The target, a predicted antitoxin from Bacillota containing a helix-turn-helix domain: MLDENNGNIRLPIEMIQILDKGVNGKNIDEKVRLSLAIGMFVDQTVTLERAAELAGKPLANFIDILRNKKIDWMHYTAEHIEEDAKAIQKYKENTE

The starting design, a 68-residue minibinder: MTREEKEAFLEAFLLAEANELIRQFKEIKKAMKGMSEEERKAARRLMDELIDAGVENFKEMAAEVMNS

This is the structural model for those sequences.
């Protein structure tokens, strides 16, 4: 059941899997920042483009990460679709 | 704590940090509606600082938990 705006987020299981690779491993800063940005994105607190900025990733890289984690990223852009439209179109042109 | 228990604790901690960041971002975005453009730029910088702090806070907690 979708839980859209009751103050709790449903985080993808892949966010949790950061810890399976060891919290003492290299790039822990990057992994934690990415996980927090994904959490805010799936809560629709931030736009797709802003989430990528907060994660410190180029937009195309951030989208590819979401796809590899099986996150339906287009679903979570719905509230901000007009703000993200140009970024989404540019991504589609570069990957097609 | 076992390694599994340590990891479960850190997973819960990260989720709690994400929820707190979401709450703070929503408050800042609400306040931004009444701000000048210069004030909005400062608010966006504060948002960047909050996620940076969240990253460091998790790292400190992880170091304490995994070394205990």
């Amino acid at each position: 059941m979708l839980d859209e705006n009751n103050g709790n987020i449903r985080l993808p299981i892949e966010m949790i899997q950061i810890l399976d690779k060891g919290v003492n491993g290299k790039n822990i800063d990057e992994k934690v920042r990415l996980s927090l940005a994904i959490g805010m994105f799936v809560d629709q607190t931030v736009t797709l483009e802003r989430a990528a900025e907060l994660a410190g990733k180029p937009l195309a890289n951030f989208i590819d990460i979401l796809r590899n984690k099986k996150i339906d990223w287009m679903h979570y852009t719905a509230e901000h679709i007009e703000e993200d439209a140009k970024a989404i179109q540019k991504y589609k042109e570069n990957t097609e | 704590m076992t390694r599994e228990e340590k990891e479960a604790f850190l997973e819960a901690f990260l989720l709690a940090e994400a929820n707190e960041l979401i709450r703070q971002f929503k408050e800042i975005k609400k306040a931004m509606k009444g701000m000048s453009e210069e004030e909005r730029k400062a608010a966006r910088r504060l948002m960047d600082e909050l996620i940076d702090a969240g990253v460091e806070n998790f790292k400190e907690m992880a170091a304490e938990v995994m070394n205990s």

The site is a mostly helical, hydrophobic surface that includes target Met15, Leu19, Val23, Val32, Leu36, Met40 and Leu54, with charges at Asp20, Asp29, Arg33, Asp43 and Arg50. The binder lays two helices across it. Each step is compared with the reference, the best design so far, which at first is the starting design. All structures and outcomes here are computed, not measured.

The p.Phe25His + p.Lys59Thr variant, set against the reference, is predicted to be a far weaker binder. Binder Phe25, in helix 1, rests against target Met40, Thr45, Val46 and Leu54, while binder Lys59, in helix 2, forms a salt bridge with target Asp29. The variant cannot be placed reliably. A more polar ring, a lost charge or both could be responsible.

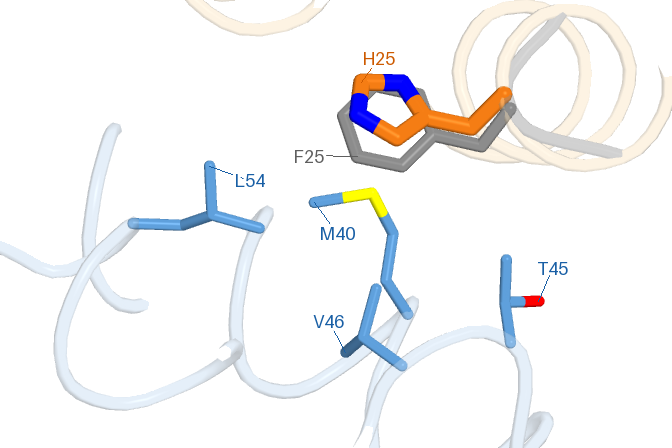
The p.Phe25His swap, overlaid on the reference pose, with the old side chain gray, the new one orange, and target Met40, Thr45, Val46 and Leu54 blue. Dashes in these pictures mark polar contacts in a single prediction; some don't hold up in repeat predictions, and the text doesn't count them.

The p.Leu14Phe variant is modeled as engaging the target far less strongly than the reference does. Binder Leu14, in helix 1, lies against target Met15 and Leu36, and with phenylalanine no dependable binding arrangement emerges. Both side chains are hydrophobic, so the ring may fit poorly among its present neighbors.

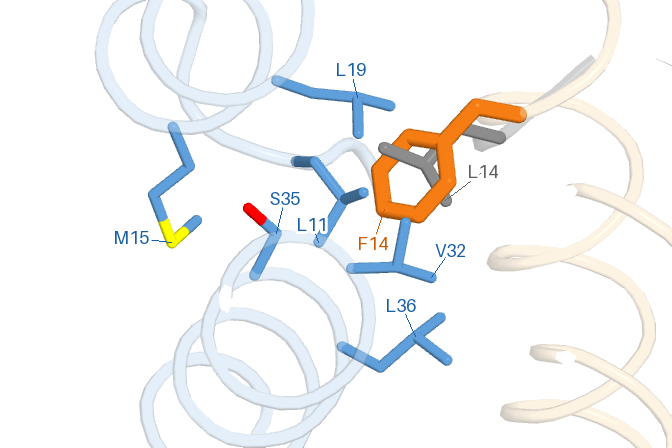
The p.Leu14Phe swap near target Met15, Leu19, Val32, Ser35 and Leu36.

The computed interface for p.Val55Leu is far worse than that of the reference. Binder Val55, in helix 2, meets target Asp29, Val32 and Arg33, whereas the variant's placement is uncertain. Leucine reaches farther than valine, which suggests limited room here.

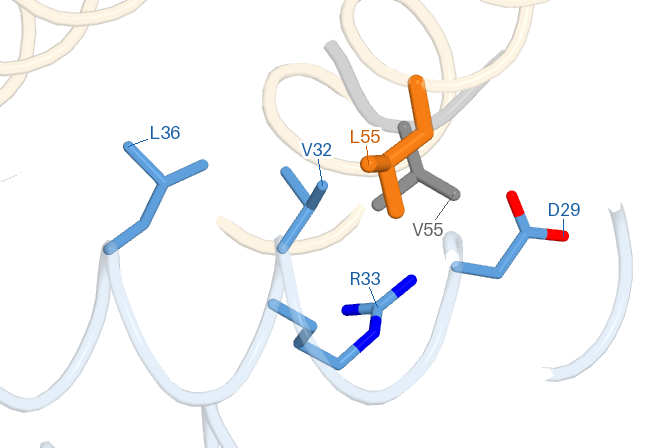
The p.Val55Leu swap beside target Asp29, Val32, Arg33 and Leu36.

The affinity of p.Glu17Thr + p.Lys29Gln is estimated to be higher than that of the reference. Both original helix 1 residues only graze the target. Now binder Thr17 sits against target Leu36, and binder Gln29 hydrogen-bonds to the backbone of target Thr45. Target Met40 also trades contact with binder Ile51 for binder Leu21. Removing a charge beside a leucine and adding a hydrogen bond are both plausible gains, but this step cannot separate them. The variant becomes the reference.

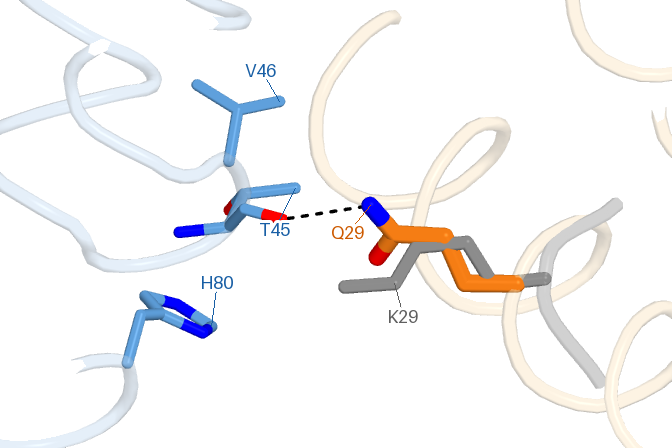
The p.Lys29Gln swap with target Thr45, Val46 and His80.

The next step models p.Leu21Phe, which appears to impair binding severely. Binder Leu21, in helix 1, touches target Leu36 and Met40, and the variant finds no convincing position. Leucine probably fills this space already.

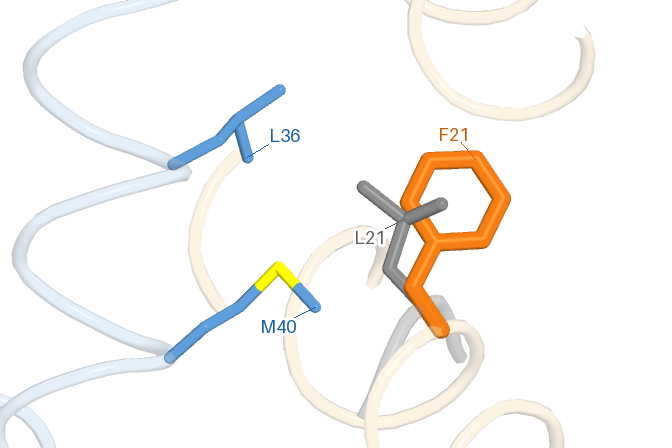
The p.Leu21Phe swap, overlaid on the reference pose, near target Leu36 and Met40.

Given p.Leu15Val + p.Phe25Glu + p.Phe58Tyr, the binder is expected to bind far worse. In the reference, binder Leu15 contacts target Leu11, binder Phe25 covers target Met40, Val46 and Leu54, and binder Phe58 meets target Val32. The new contacts cannot be read with confidence. A carboxylate on a hydrophobic patch is a natural suspect, though either companion swap may contribute.

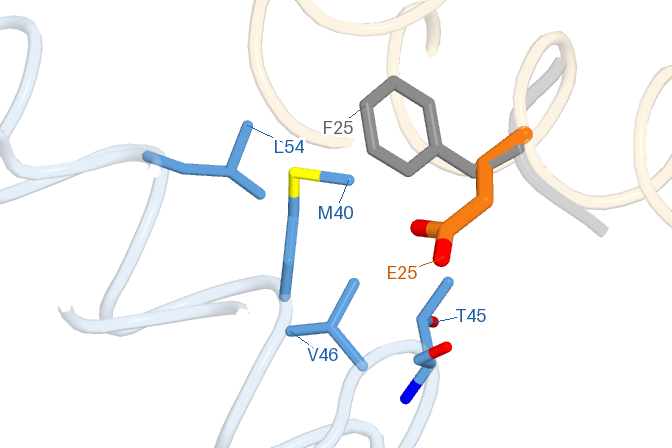
The p.Phe25Glu swap, overlaid on the reference pose, facing target Met40, Thr45, Val46 and Leu54.

Set against the reference, p.Leu10Phe is predicted to be a much weaker binder. In this reference, Leu10 of binder helix 1 only brushes target Leu19, and its replacement keeps no consistent contact. So small a difference does not explain so large a loss.

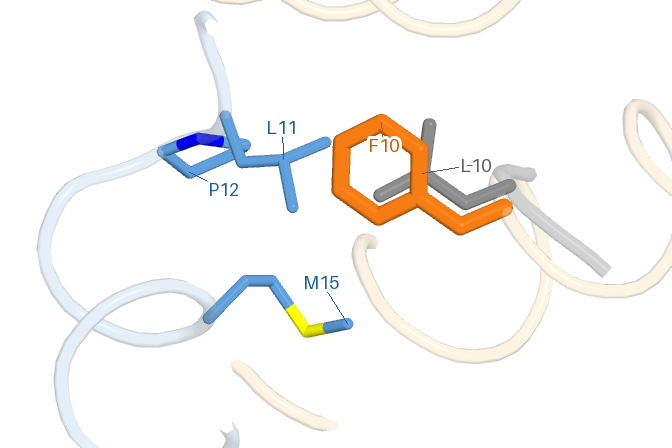
The p.Leu10Phe swap, with the reference binder overlaid on the new pose, near target Leu11, Pro12 and Met15.

The p.Glu7Leu + p.Asn19Lys + p.Ala31Trp variant is computed to engage the target more strongly than the reference does. All three swaps lie in helix 1. Binder Glu7 sits near the like charge of target Asp20, whereas leucine there contacts target Val23. Binder Asn19 hardly reaches target Ile9, while the longer lysine lies against target Ile9 and Leu11. Binder position 31 makes no lasting contact either way. Less repulsion and more packing could both help, and all three swaps pass into the new reference.

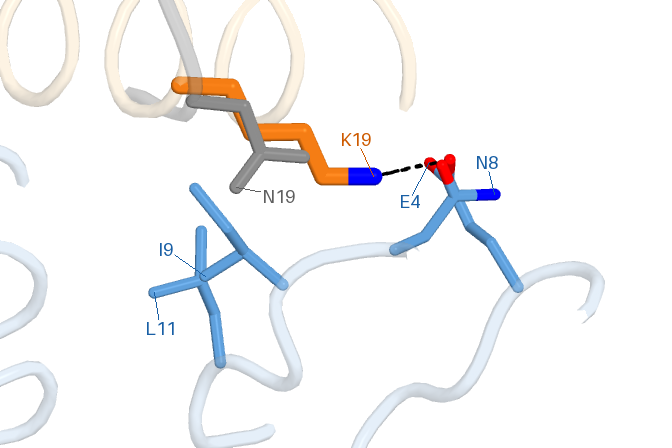
The p.Asn19Lys swap with target Glu4, Asn8, Ile9 and Leu11.

The modeled interface for p.Ile22Thr + p.Gly54Trp is far worse than that of the reference. Binder Ile22, in helix 1, contacts target Ile9, Met40 and Asp43, and binder Gly54, in helix 2, just reaches target Leu36. The variant has no trustworthy placement. Threonine offers less hydrophobic surface, and tryptophan may crowd a spot that suits glycine.

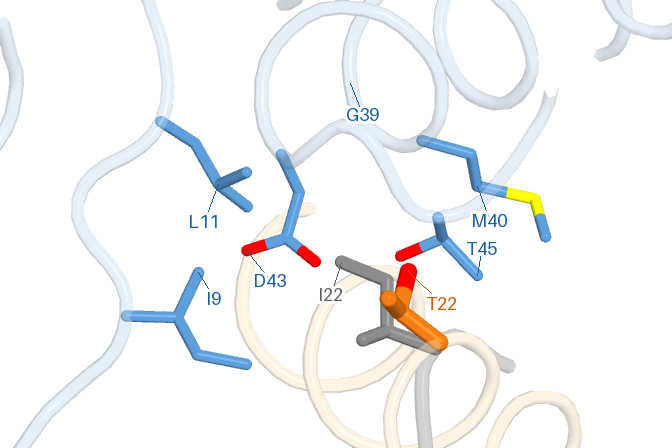
The p.Ile22Thr swap, overlaid on the reference pose, near target Ile9, Met40, Asp43 and Thr45.

The affinity of p.Ile51Phe is estimated to be higher than that of the reference. Binder Ile51, in helix 2, touches target Leu36 and Leu54. Phenylalanine keeps both and adds target Arg33, Ala37 and Met40, apparently filling space that isoleucine leaves open. Elsewhere, binder Leu14 gains target Met15 and binder Ile22 gains target Thr45, while binder Val55 loses target Asp29. Made alone, this swap earns the credit, and it joins the reference.

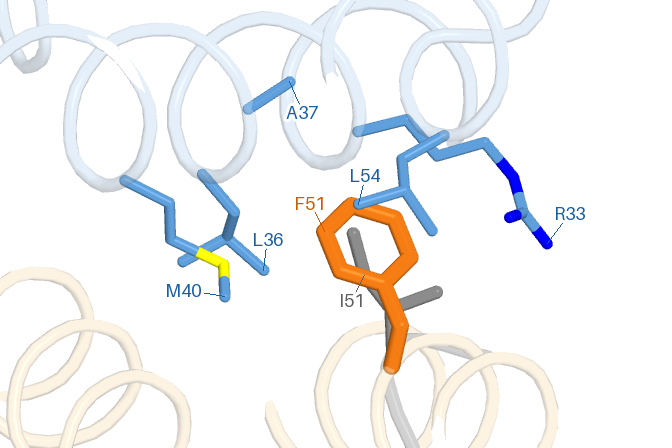
The p.Ile51Phe swap among target Arg33, Leu36, Ala37, Met40 and Leu54.

Modeled next is p.Leu10Phe + p.Glu11Tyr + p.Val55Tyr, which appears to impair binding greatly. Binder position 10 touches target Val23 before and after, and binder position 11 keeps target Ile16 but loses Leu19. Binder Tyr55 retains target Val32 and Arg33 and hydrogen-bonds to Asp29, yet the binder shifts and its Lys59 leaves target Ile28. Bulk at position 55 may be costly, but p.Leu10Phe, harmful alone earlier, clouds that reading.

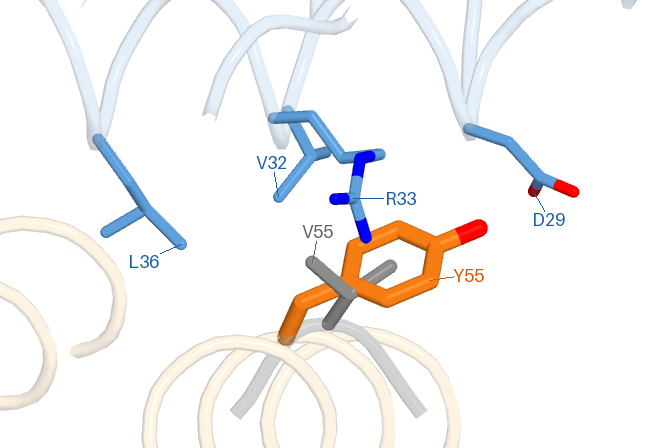
The p.Val55Tyr swap beside target Asp29, Val32, Arg33 and Leu36.

Given p.Arg3Asn + p.Leu7Ala + p.Leu15Phe, the binder is expected to bind about as well as the reference, which stays. Binder position 3 has no stable contact in either form, and binder Ala7 gives up target Val23. Binder Phe15 meets target Leu11, Met15 and Ile16, just as leucine does. These helix 1 positions seem tolerant, unless a gain and a loss cancel.

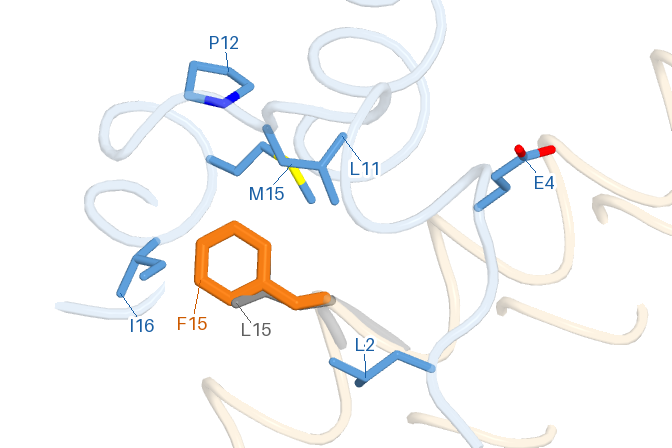
The p.Leu15Phe swap near target Leu11, Pro12, Met15 and Ile16.

The p.Lys19Asn + p.Val55Ala variant is predicted to be a roughly equivalent binder, and is not kept. Binder Asn19 lets go of target Ile9 and Leu11, and binder Ala55 keeps target Arg33 but loses Val32. A new salt bridge between binder Glu56 and target Arg33 may compensate. Position 55 seems to accept shrinking more readily than growth.

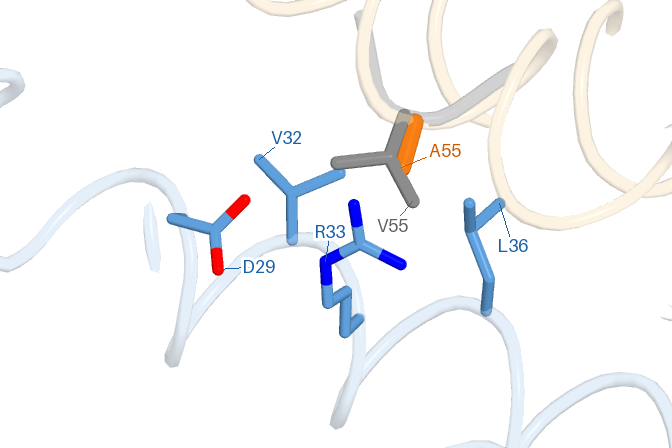
The p.Val55Ala swap beside target Asp29, Val32, Arg33 and Leu36.

The p.Leu14Asn + p.Phe25Ile + p.Asp52Tyr variant is modeled as engaging the target far less strongly than the reference does. Binder Leu14 normally contacts target Met15, Leu19 and Leu36, binder Phe25 covers the patch around target Met40, and binder Asp52 pairs with target Arg33. No reliable complex emerges. Two hydrophobic contacts and a salt bridge are altered together, so the blame cannot be divided.

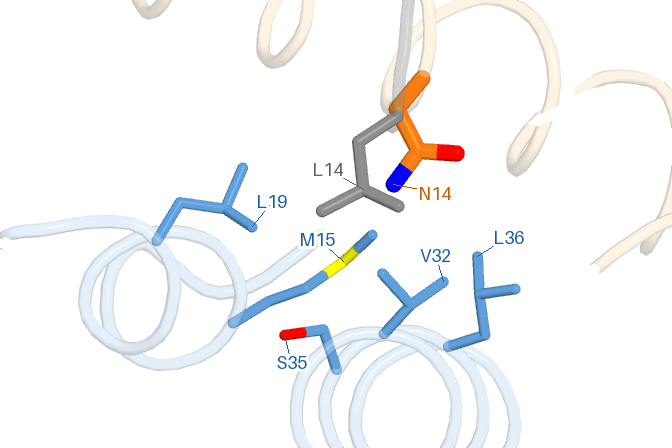
The p.Leu14Asn swap, overlaid on the reference pose, near target Met15, Leu19 and Leu36.

The computed interface for p.Ala18Arg + p.Lys19Asn is about equal to that of the reference, which is retained. Binder Ala18, in helix 1, touches target Met15, whereas arginine reaches target Gly39. Binder Asn19 again loses target Ile9 and Leu11. The binder shifts, with its Leu15 leaving target Leu11 and its Ile22 leaving target Ile9 and Met40. A salt bridge from binder Arg3 to target Asp20 may help offset these losses.

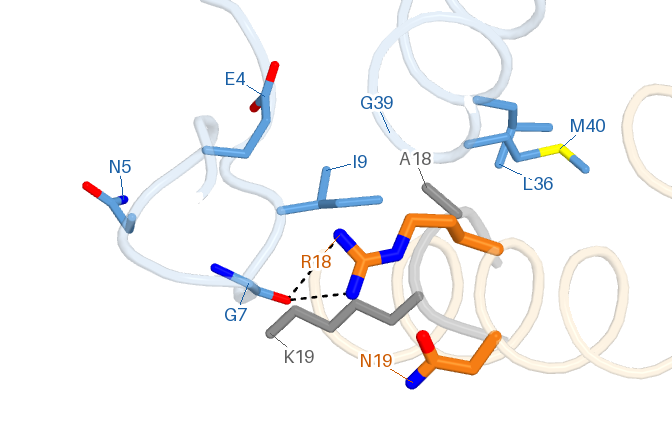
The p.Ala18Arg + p.Lys19Asn swaps near target Ile9, Leu36, Gly39 and Met40.

The affinity of p.Leu14Tyr + p.Lys19Asp + p.Phe58Ile is estimated to be close to that of the reference, and the swaps are not kept. Binder Tyr14 retains target Met15 and Leu36, loses Leu19, and hydrogen-bonds to the side chain and backbone of target Ser35. Binder Ile58 keeps target Val32 and trades Leu19 for Leu36, while binder Asp19 loses contact. Some packing rearranges elsewhere, and binder Arg3 pairs with target Asp20. Unlike phenylalanine earlier, a ring is tolerated at position 14, perhaps because its hydroxyl finds a partner or the smaller residue 58 makes room.

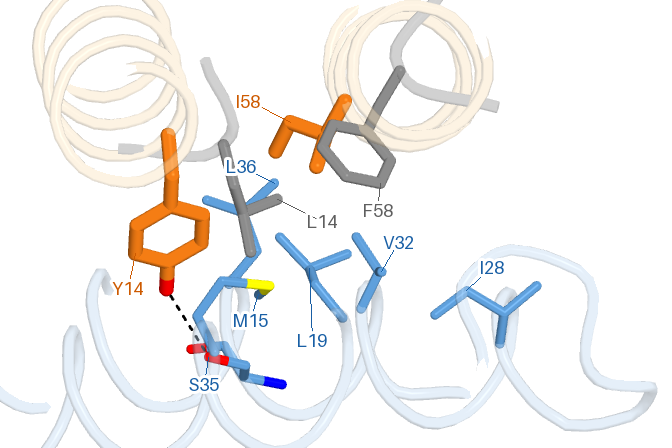
The p.Leu14Tyr + p.Phe58Ile swaps near target Met15, Leu19, Val32, Ser35 and Leu36.

The best design carries p.Glu7Leu + p.Glu17Thr + p.Asn19Lys + p.Lys29Gln + p.Ala31Trp + p.Ile51Phe and is predicted to bind far better than the start, with a confidently modeled interface. Its sequence: MTREEKLAFLEAFLLATAKELIRQFKEIQKWMKGMSEEERKAARRLMDELFDAGVENFKEMAAEVMNS

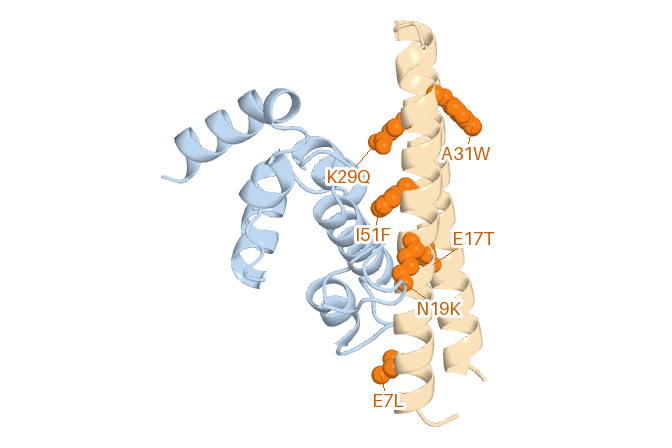
The final complex, with the target pale blue, the binder pale orange, and side chains that differ from the start as orange spheres.

The predictions favor a closely fitted hydrophobic face over target Leu36, Met40 and their neighbors, built from binder Leu14, Leu21, Ile22, Phe25 and Phe51. Phenylalanine at 51 is the only gain traced to a single swap. Support for Ile22 and Phe25 is less direct, since they are only replaced alongside other residues. Binder position 55 appears to want something small, valine or alanine.

Around that face, the favored design keeps salt bridges from binder Lys26, Asp48, Asp52 and Lys59 to target Asp43, Arg50, Arg33 and Asp29, respectively. It also has neutral Thr17 and Gln29, and no acid at position 7 near target Asp20, while binder position 19 looks permissive. The predictions argue against lone phenylalanine swaps at binder positions 10, 14 or 21, against enlarging 55 and, more tentatively, against bulk at 54 or polarity at 22 and 25.